# Nanobody recognition of a DUF4351 domain-containing protein

The target is a DUF4351 domain-containing protein from *Marinospirillum* sp.

Target sequence, possibly one domain of the protein: MAAVTHESVKKVRGYIRELSADEEARRLAFVRERALRDEASQLRYAREQGLKQGEVKGEAKLLSMQIKMKFGEVSQDVVERLNQASAEQLEDWGMKILTAGTLEDLLA

Starting nanobody (VHH), numbered sequentially along the chain: DVQLVESGGGLVQPGGSLRLSCAASESIAGFGLMAWYRQGPGEQRELVAVINVGGRTSYADSVKGRFTISRDNAKNMVYLLMSNLRPEDTAVYYCNRYGRGPWGQGTQVTVSS

A model of the two together, with the target as the first chain:
Amino acid sequence: MAAVTHESVKKVRGYIRELSADEEARRLAFVRERALRDEASQLRYAREQGLKQGEVKGEAKLLSMQIKMKFGEVSQDVVERLNQASAEQLEDWGMKILTAGTLEDLLA
Amino acid sequence: DVQLVESGGGLVQPGGSLRLSCAASESIAGFGLMAWYRQGPGEQRELVAVINVGGRTSYADSVKGRFTISRDNAKNMVYLLMSNLRPEDTAVYYCNRYGRGPWGQGTQVTVSS
Repeated sequence: MAAVTHESVKKVRGYIRELSADEEARRLAFVRERALRDEASQLRYAREQGLKQGEVKGEAKLLSMQIKMKFGEVSQDVVERLNQASAEQLEDWGMKILTAGTLEDLLA
Repeated sequence: DVQLVESGGGLVQPGGSLRLSCAASESIAGFGLMAWYRQGPGEQRELVAVINVGGRTSYADSVKGRFTISRDNAKNMVYLLMSNLRPEDTAVYYCNRYGRGPWGQGTQVTVSS
């Protein structure tokens, strides 16, 4: 077994410590970058959800106005139903409003 | 934000034709209904035509047989071909995601002798 000098041991320990610090720094940087990316994703999702909710409310309001123009007064029941409808339901009614003969036929 | 820019309006005589264009800033392939609306002087904005993602269309009775809505997903365009125009078709025309998102500035169509 080759003899290991005090200088040799010190140098190897310093090198191993530097490698471990570099690995830890890379791990911390990776964790930090992923956390920042996740936060940005969460912020985009929250903004997207708020914009989506505003768009659905706008769609329901426009459809309510179109119903009033075509069929006359809109009951509170119908207003509430429009405000609680899903985006898919509002789009289905949007395709039908121009051809529906009665409000009952539209909302059926 | 998706921006929609309307164009193709102008002054035309009764019986004439115009093709309106709506350019989207993003792909429209994933959009649901696309629609054309119009607003005449002192009037409320009214729905004129709708087209779904599959290409099915619906029209207001006042324009049926004279107007054709179409979409070109590859070009991110929606069109309104207007023919046999009448003075009552005079309005600002708007393209929209059926009330979703912001309204554009519109394009003025004026039908006058």

All structures and binding outcomes here are computed predictions, with no affinity measurements behind them.

## Ser58Thr + Tyr98Phe

Ser58Thr in CDR2 and Tyr98Phe in CDR3 are together predicted to bind far better than the starting nanobody, which the model cannot place reliably. Thr58 hydrogen-bonds to the backbone of target Met95 and rests against target Met95 and Thr99. Phe98 lies against target Glu59, Leu63 and Gly94. Adding a methyl at one position and removing a hydroxyl at the other plausibly suits these largely nonpolar surroundings. This variant becomes the parent sequence.

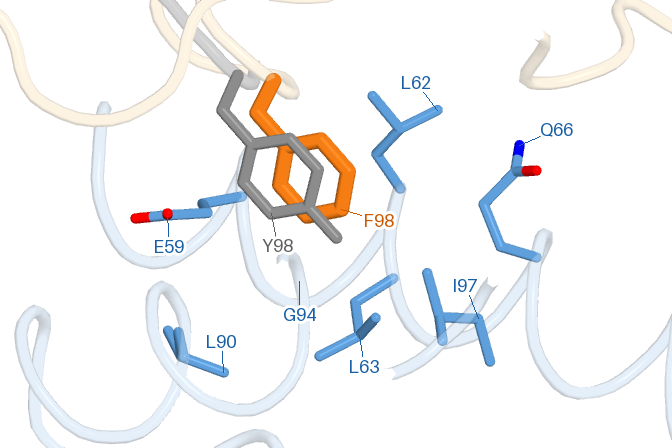
Tyr98Phe near target Glu59, Leu63 and Gly94, with the old side chain gray, the new one orange and target residues blue. In every panel, a dashed line is a polar contact in that particular model; the text counts only contacts that most of the models share.

## Gly99Ile + Arg100Tyr

The CDR3 pair Gly99Ile + Arg100Tyr is predicted to be beneficial. Gly99 only grazed the target, whereas Ile99 covers target Gly58 and Glu59. Arg100 formed salt bridges with target Glu59 and Glu91. Tyr100 instead lies along target Lys61 and Met65, and its backbone hydrogen-bonds to that of target Gly58. Binder Phe98 trades target Glu59 for Leu62, which binder Trp103 releases. A close fit to the helix apparently outweighs the lost charge pairing, and both mutations are carried forward.

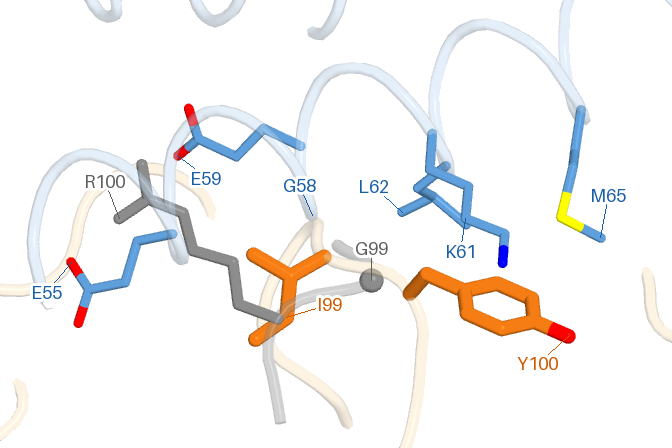
Gly99Ile + Arg100Tyr near target Gly58, Glu59, Lys61 and Met65, with the old binder laid onto the new pose.

## Arg97Lys + Phe98Glu

With Arg97Lys + Phe98Glu in CDR3, the nanobody is far less likely to bind, by the model, and has no dependable pose. In the parent sequence, Arg97 pairs with target Glu55, while Phe98 sits against target Leu62, Leu63 and Gly94. Lysine keeps the positive charge, but glutamate would put a carboxylate among leucines, the likelier source of trouble.

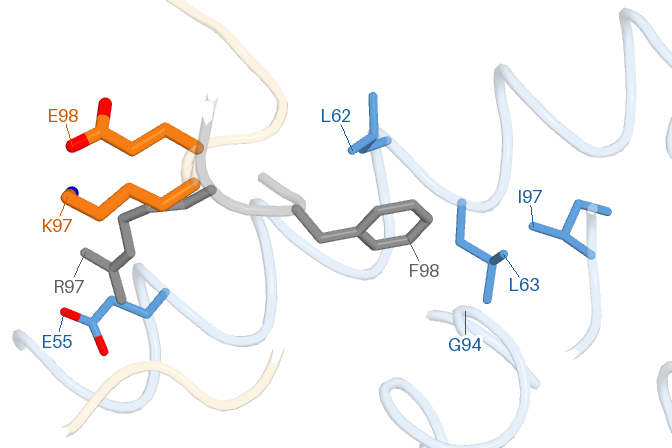
Arg97Lys + Phe98Glu laid onto the earlier pose, near target Glu55, Leu62, Leu63 and Gly94.

## Ile99Trp + Tyr100Arg

Ile99Trp + Tyr100Arg ranks far lower than the parent sequence. The pose shifts, and Trp99 meets target Leu62 instead of Gly58 and Glu59, while binder Phe98 loses that leucine. Arg100 only brushes target Leu62, lacking the tyrosine's backbone hydrogen bond and its contacts with target Lys61 and Met65. The bulky indole may not fit where isoleucine did.

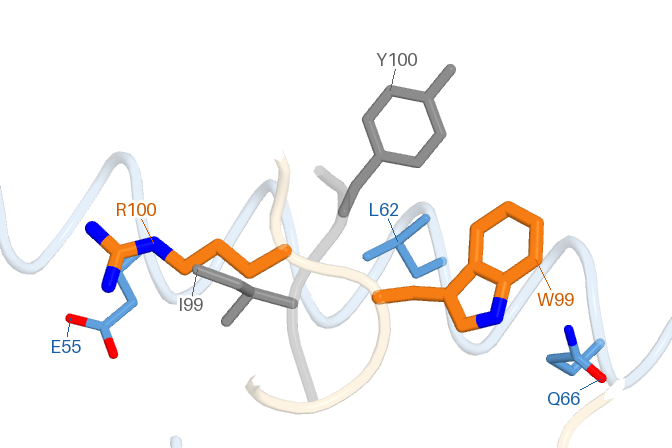
Ile99Trp + Tyr100Arg near target Glu55, Leu62 and Gln66, with the old binder laid onto the new pose.

## Ile51Phe + Arg97Lys

Ile51Phe in CDR2, combined with Arg97Lys, is predicted to bind much worse. Lys97 preserves the salt bridge to target Glu55, a residue that binder Ile99 now also touches. Phe51, like the isoleucine, scarcely reaches target Met95. The contacts do not explain the decline. Position 51 usually faces a nanobody's core, so a larger ring might disturb CDR2 from within.

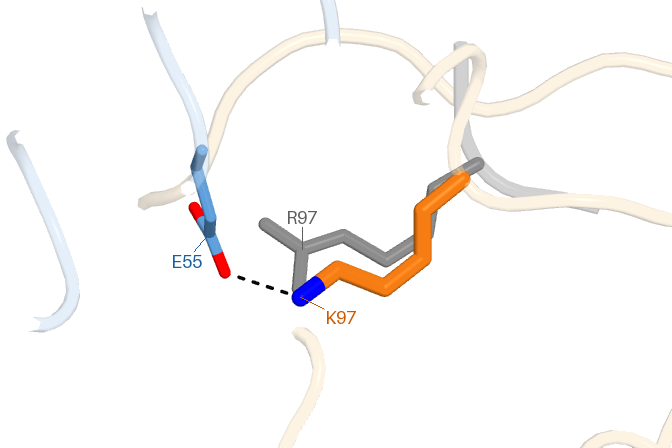
Arg97Lys beside target Glu55.

## Arg97Ser + Phe98Leu

The variant Arg97Ser + Phe98Leu is predicted to be deleterious. Ser97 cannot replace the salt bridge to target Glu55, and Leu98 retains target Gly94 but not Leu62 or Leu63. As the pose shifts, binder Ile99 leaves target Gly58, and binder Tyr100 loses both its hydrogen bond to that glycine and its contact with target Lys61. The larger original side chains seem to hold the rest of CDR3 in register.

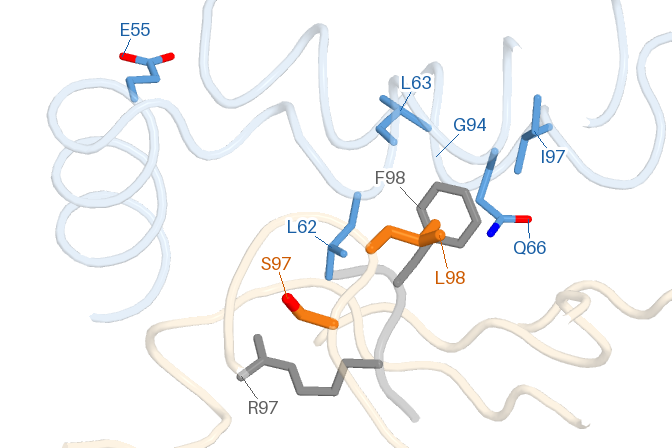
Arg97Ser + Phe98Leu near target Glu55, Leu62, Leu63 and Gly94.

## Arg97His + Ile99His

Arg97His + Ile99His leaves the nanobody much less likely to bind, by the model, and its placement becomes uncertain. Histidine is shorter than arginine and mostly uncharged at neutral pH, making it a poor partner for target Glu55. At position 99, it puts a polar ring where an aliphatic side chain covered target Gly58 and Glu59. Either change could be responsible.

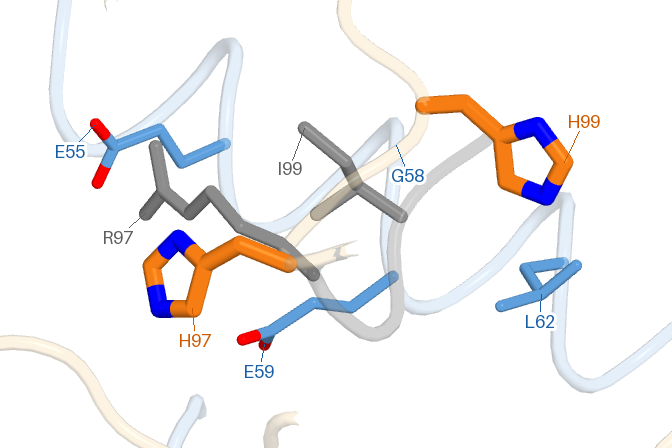
Arg97His + Ile99His laid onto the earlier pose, near target Glu55, Gly58, Glu59 and Leu62.

## Val50His + Thr58Leu

The CDR2 mutations Val50His + Thr58Leu rank far lower, and no reliable complex emerges. Both original residues lean on target Met95, with Thr58 also hydrogen-bonding to its backbone. Leucine has no hydroxyl to offer, and histidine adds bulk and polarity beside the methionine, so the pair probably spoils both the shape and the chemistry of this patch.

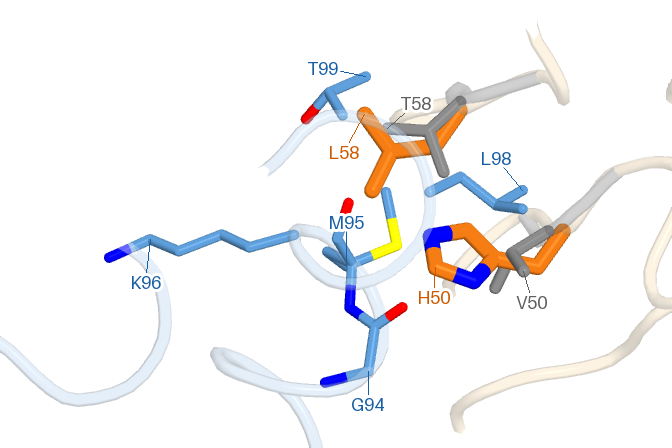
Val50His + Thr58Leu laid onto the earlier pose, near target Gly94, Met95, Leu98 and Thr99.

## Ile99Phe + Tyr100Arg

For Ile99Phe + Tyr100Arg, the prediction is much worse binding. Phe99 keeps target Glu59 but leaves Gly58 for Leu90 and Glu91, and binder Phe98 loses target Leu62. Arg100 gains a salt bridge with target Glu55, while the tyrosine's backbone hydrogen bond and contacts with target Lys61 and Met65 disappear. A new ion pair evidently does not compensate for this rearrangement.

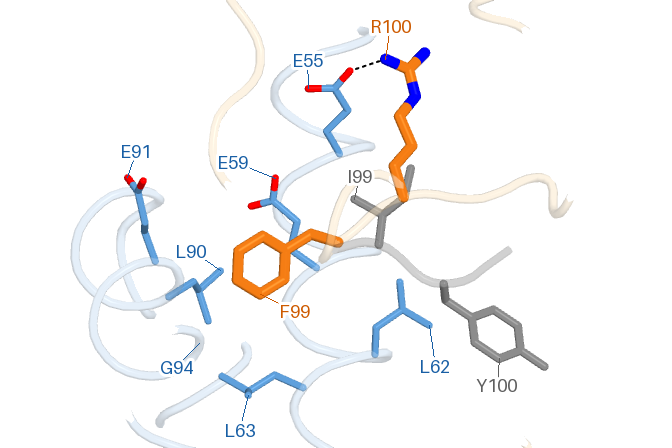
Ile99Phe + Tyr100Arg near target Glu55, Glu59, Leu90 and Glu91.

## Gly32Asn + Tyr59Leu

Gly32Asn in CDR1 and Tyr59Leu in CDR2 are together predicted to bind better. Where glycine hardly reached target Glu91, Asn32 hydrogen-bonds to it, as suits an amide facing a carboxylate. Leu59, like the tyrosine, only skims target Leu98 and Thr99.

Elsewhere, the backbone of framework Leu47 gains a hydrogen bond to target Gln66, binder Thr58 regains target Thr99, and binder Ile99 exchanges target Glu59 for Glu55. The new hydrogen bonds offer a plausible explanation, although the two mutations cannot be weighed separately. This variant becomes the parent sequence.

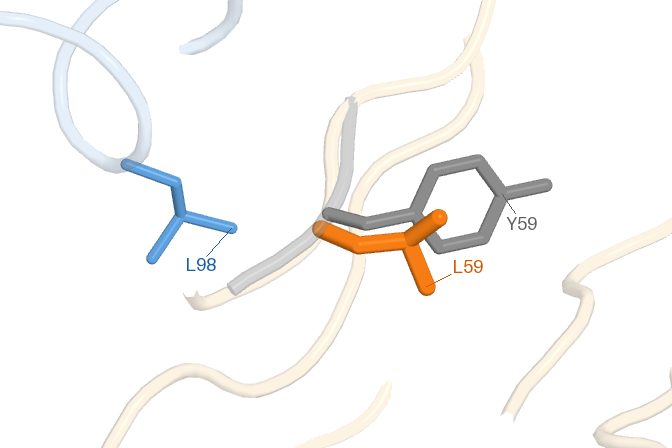
Tyr59Leu beside target Leu98.

## Asn32Gly + Gly54Arg

Asn32Gly with the CDR2 mutation Gly54Arg is predicted to be strongly deleterious. Restoring glycine removes the hydrogen bond to target Glu91, and position 54 makes no lasting target contact with either residue. In the framework, Tyr37 loses target Leu62, and Leu47 loses its hold on target Gln66. The missing amide may matter, but so may the loss of a flexible glycine in CDR2.

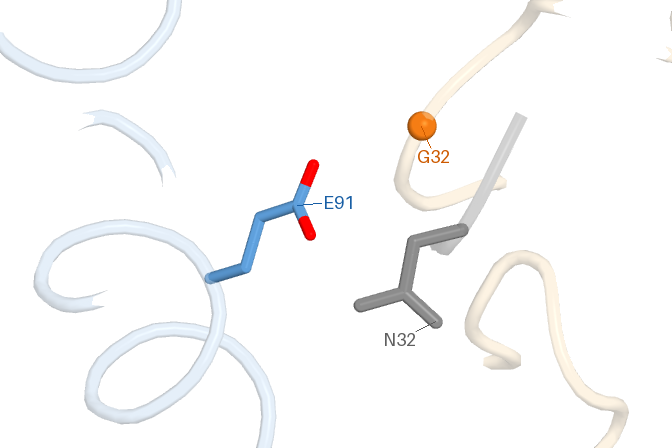
Asn32Gly beside target Glu91.

## Leu59Arg + Arg97Tyr

By the model, Leu59Arg + Arg97Tyr is far less likely to bind, with no trustworthy pose. Tyrosine cannot reproduce the salt bridge from Arg97 to target Glu55, and Arg59 would bring a charge near target Leu98 and Thr99. Since Leu59 makes only glancing contact, position 97 is the more obvious suspect.

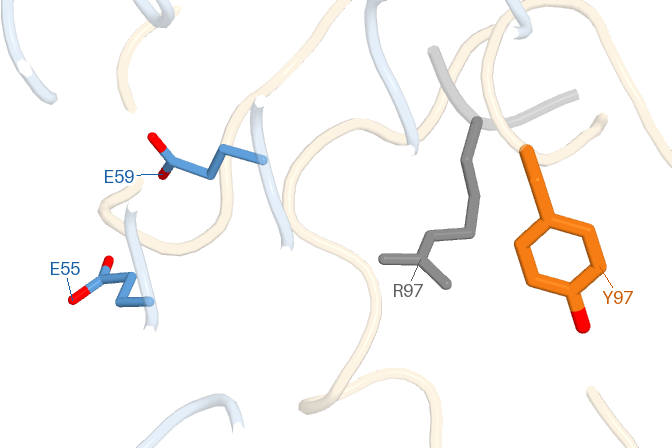
Arg97Tyr near target Glu55 and Glu59.

## Val50Gly + Leu59Gly

Val50Gly + Leu59Gly ranks far below the parent sequence and cannot be placed with confidence. Removing Val50 takes away a nonpolar contact with target Met95, while Leu59 has little contact to lose. The glycines may also loosen the strands that present CDR2 to the target.

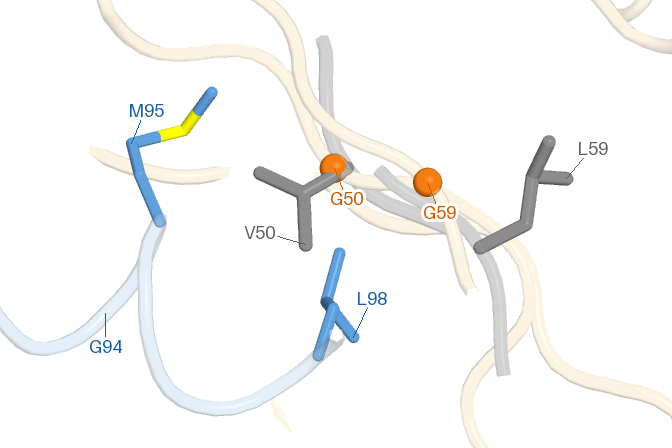
Val50Gly + Leu59Gly near target Gly94, Met95 and Leu98.

## Ile99Trp + Tyr100Phe

The aromatic pair Ile99Trp + Tyr100Phe is predicted to bind far worse. Trp99 contacts target Glu59 and Leu62 in place of Glu55 and Gly58. Phe100 turns to target Glu55, abandoning Lys61, Leu62, Met65 and the backbone hydrogen bond to Gly58. Binder Asn32 settles against target Glu91, but framework Tyr37 and Leu47 lose target Leu62 and Gln66, respectively. Tryptophan at 99 has now fared poorly with different neighbors, which suggests a size limit without excluding a role for the tyrosine hydroxyl.

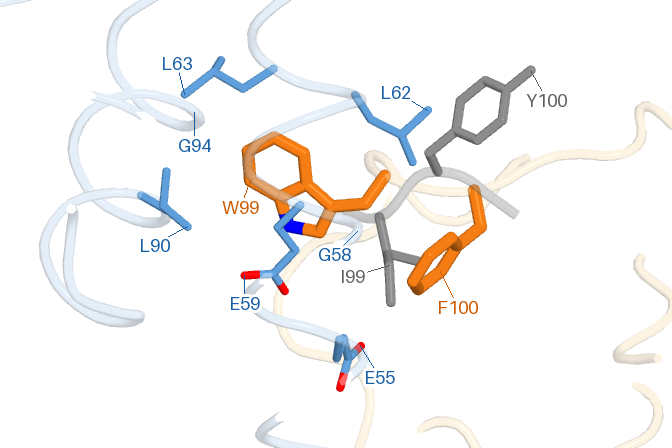
Ile99Trp + Tyr100Phe near target Glu55, Gly58, Glu59 and Leu62.

## Val50Phe + Asn52Leu

Val50Phe + Asn52Leu in CDR2 is predicted to be highly deleterious, and the model finds no convincing pose. Both original side chains touch target Met95. Greasier replacements might seem suited to a methionine, but the phenyl ring probably crowds it, and leucine gives up any support the asparagine amide lends the loop.

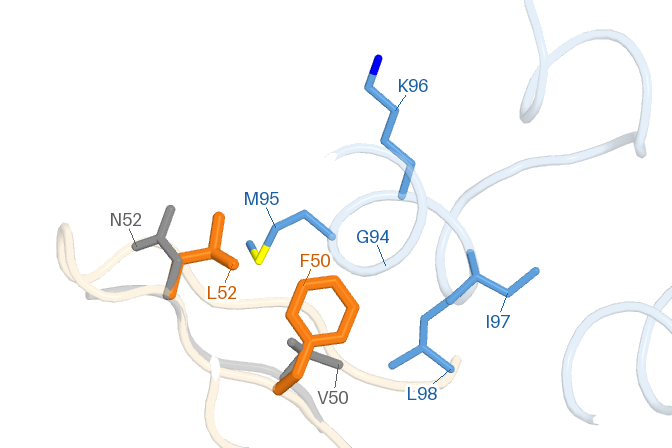
Val50Phe + Asn52Leu laid onto the earlier pose, near target Gly94, Met95 and Leu98.

## Leu33Ile + Thr57Ser

Leu33Ile in CDR1 with Thr57Ser in CDR2 ranks much lower. Ile33 keeps target Glu91 and Met95 but loses Gly94, and position 57 remains marginal to target Met95. Binder Asn32 moves against target Glu91, while binder Ile99 loses target Glu55. Leucine's branching may fit the helix better, though such modest contact changes do not fully explain so large a drop.

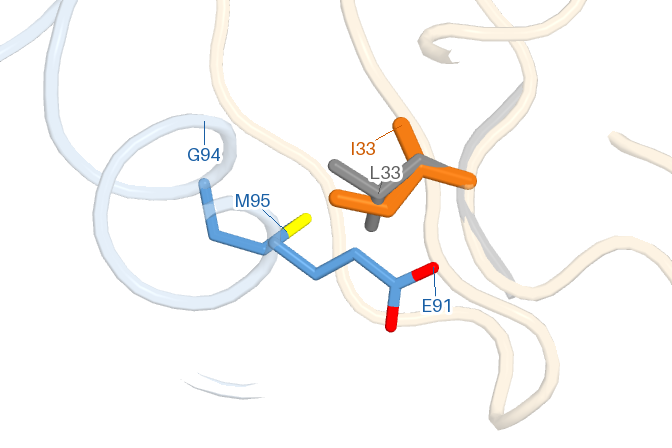
Leu33Ile near target Glu91, Gly94 and Met95, with the old binder laid onto the new pose.

## Ile51Ala + Ile99Val

Ile51Ala + Ile99Val is predicted to bind worse. Val99, one carbon shorter than isoleucine, still covers target Gly58 but no longer reaches Glu55. Ala51 loses a faint contact with target Met95 and may leave a cavity in the nanobody's core. Either loss of bulk could contribute.

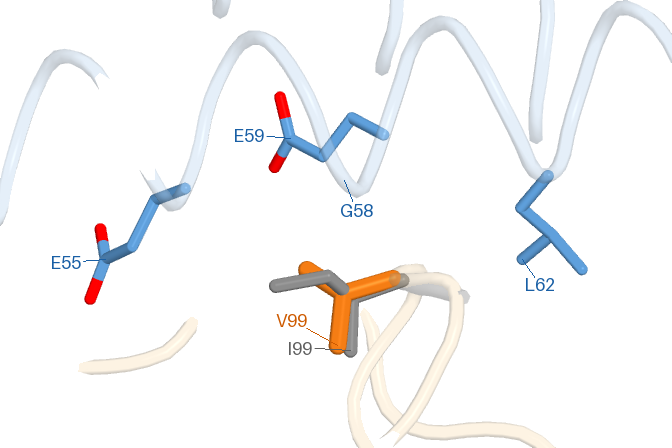
Ile99Val near target Glu55, Gly58, Glu59 and Leu62.

## Asn32His + Val50Ile

Asn32His + Val50Ile is far less likely to bind, according to the model. His32 lightly brushes target Glu59, Ala87 and Glu91 without the asparagine's hydrogen bond. Ile50 keeps target Met95 and adds Leu98, but the backbone of binder Leu47 loses its hydrogen bond to target Gln66. The extra nonpolar contact apparently fails to offset these polar losses.

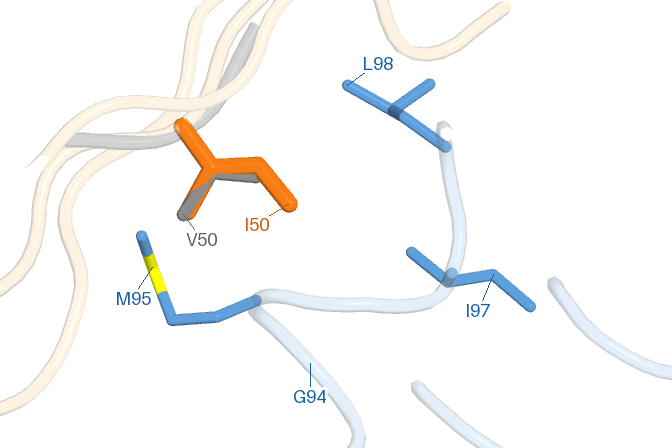
Val50Ile near target Gly94, Met95 and Leu98.

## The resulting design

The best design overall carries Gly32Asn + Ser58Thr + Tyr59Leu + Tyr98Phe + Gly99Ile + Arg100Tyr. It is predicted to bind far better than the starting nanobody, with a confidently modelled interface.

Its sequence is: DVQLVESGGGLVQPGGSLRLSCAASESIAGFNLMAWYRQGPGEQRELVAVINVGGRTTLADSVKGRFTISRDNAKNMVYLLMSNLRPEDTAVYYCNRFIYGPWGQGTQVTVSS

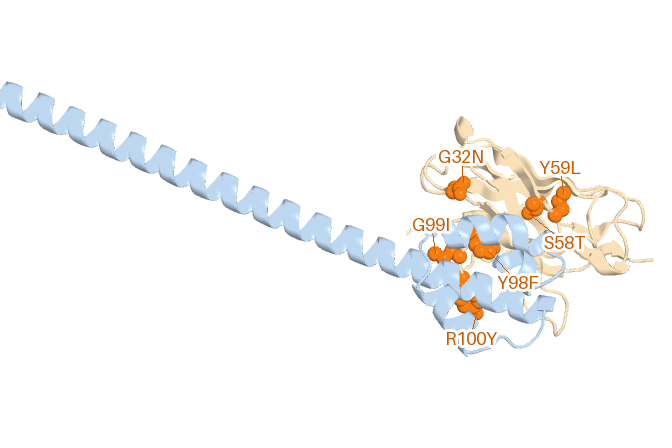
The whole final complex, with the target pale blue, the binder pale orange and side chains that differ from the start as orange spheres.

## What this target wants from a binder

The predictions favor close, largely nonpolar coverage of the helical target surfaces from Glu55 to Met69 and from Leu90 to Thr99, secured by well-placed polar bonds. Because mutations came in pairs, each single-position preference is an inference.

In CDR3, the favored pattern is a long cation, Arg97, for target Glu55 and a nonpolar ring, Phe98, for target Leu62, Leu63 and Gly94. A medium aliphatic residue, Ile99, covers target Glu55 and Gly58. Tyr100 lies along target Lys61, Leu62 and Met65, with its backbone bonded to target Gly58.

In CDR1, the model prefers the Asn32 amide for target Glu91 and Leu33 against target Glu91, Gly94 and Met95. That methionine is best met by the compact CDR2 residues Val50, Asn52 and Thr58, the last hydrogen-bonding to its backbone. The framework contributes as well: Tyr37 meets target Leu62, Gln44 meets target Met69, and the backbones of Arg45 and Leu47 bond to target Gln66.

The predictions argue against a charge at binder position 98, rings at 99, and either enlarging or removing Val50. They also discourage trading the fit of Tyr100 for a salt bridge, and suggest caution at binder positions 51, 54 and 57, which have little or no target contact but may help maintain the shape of CDR2.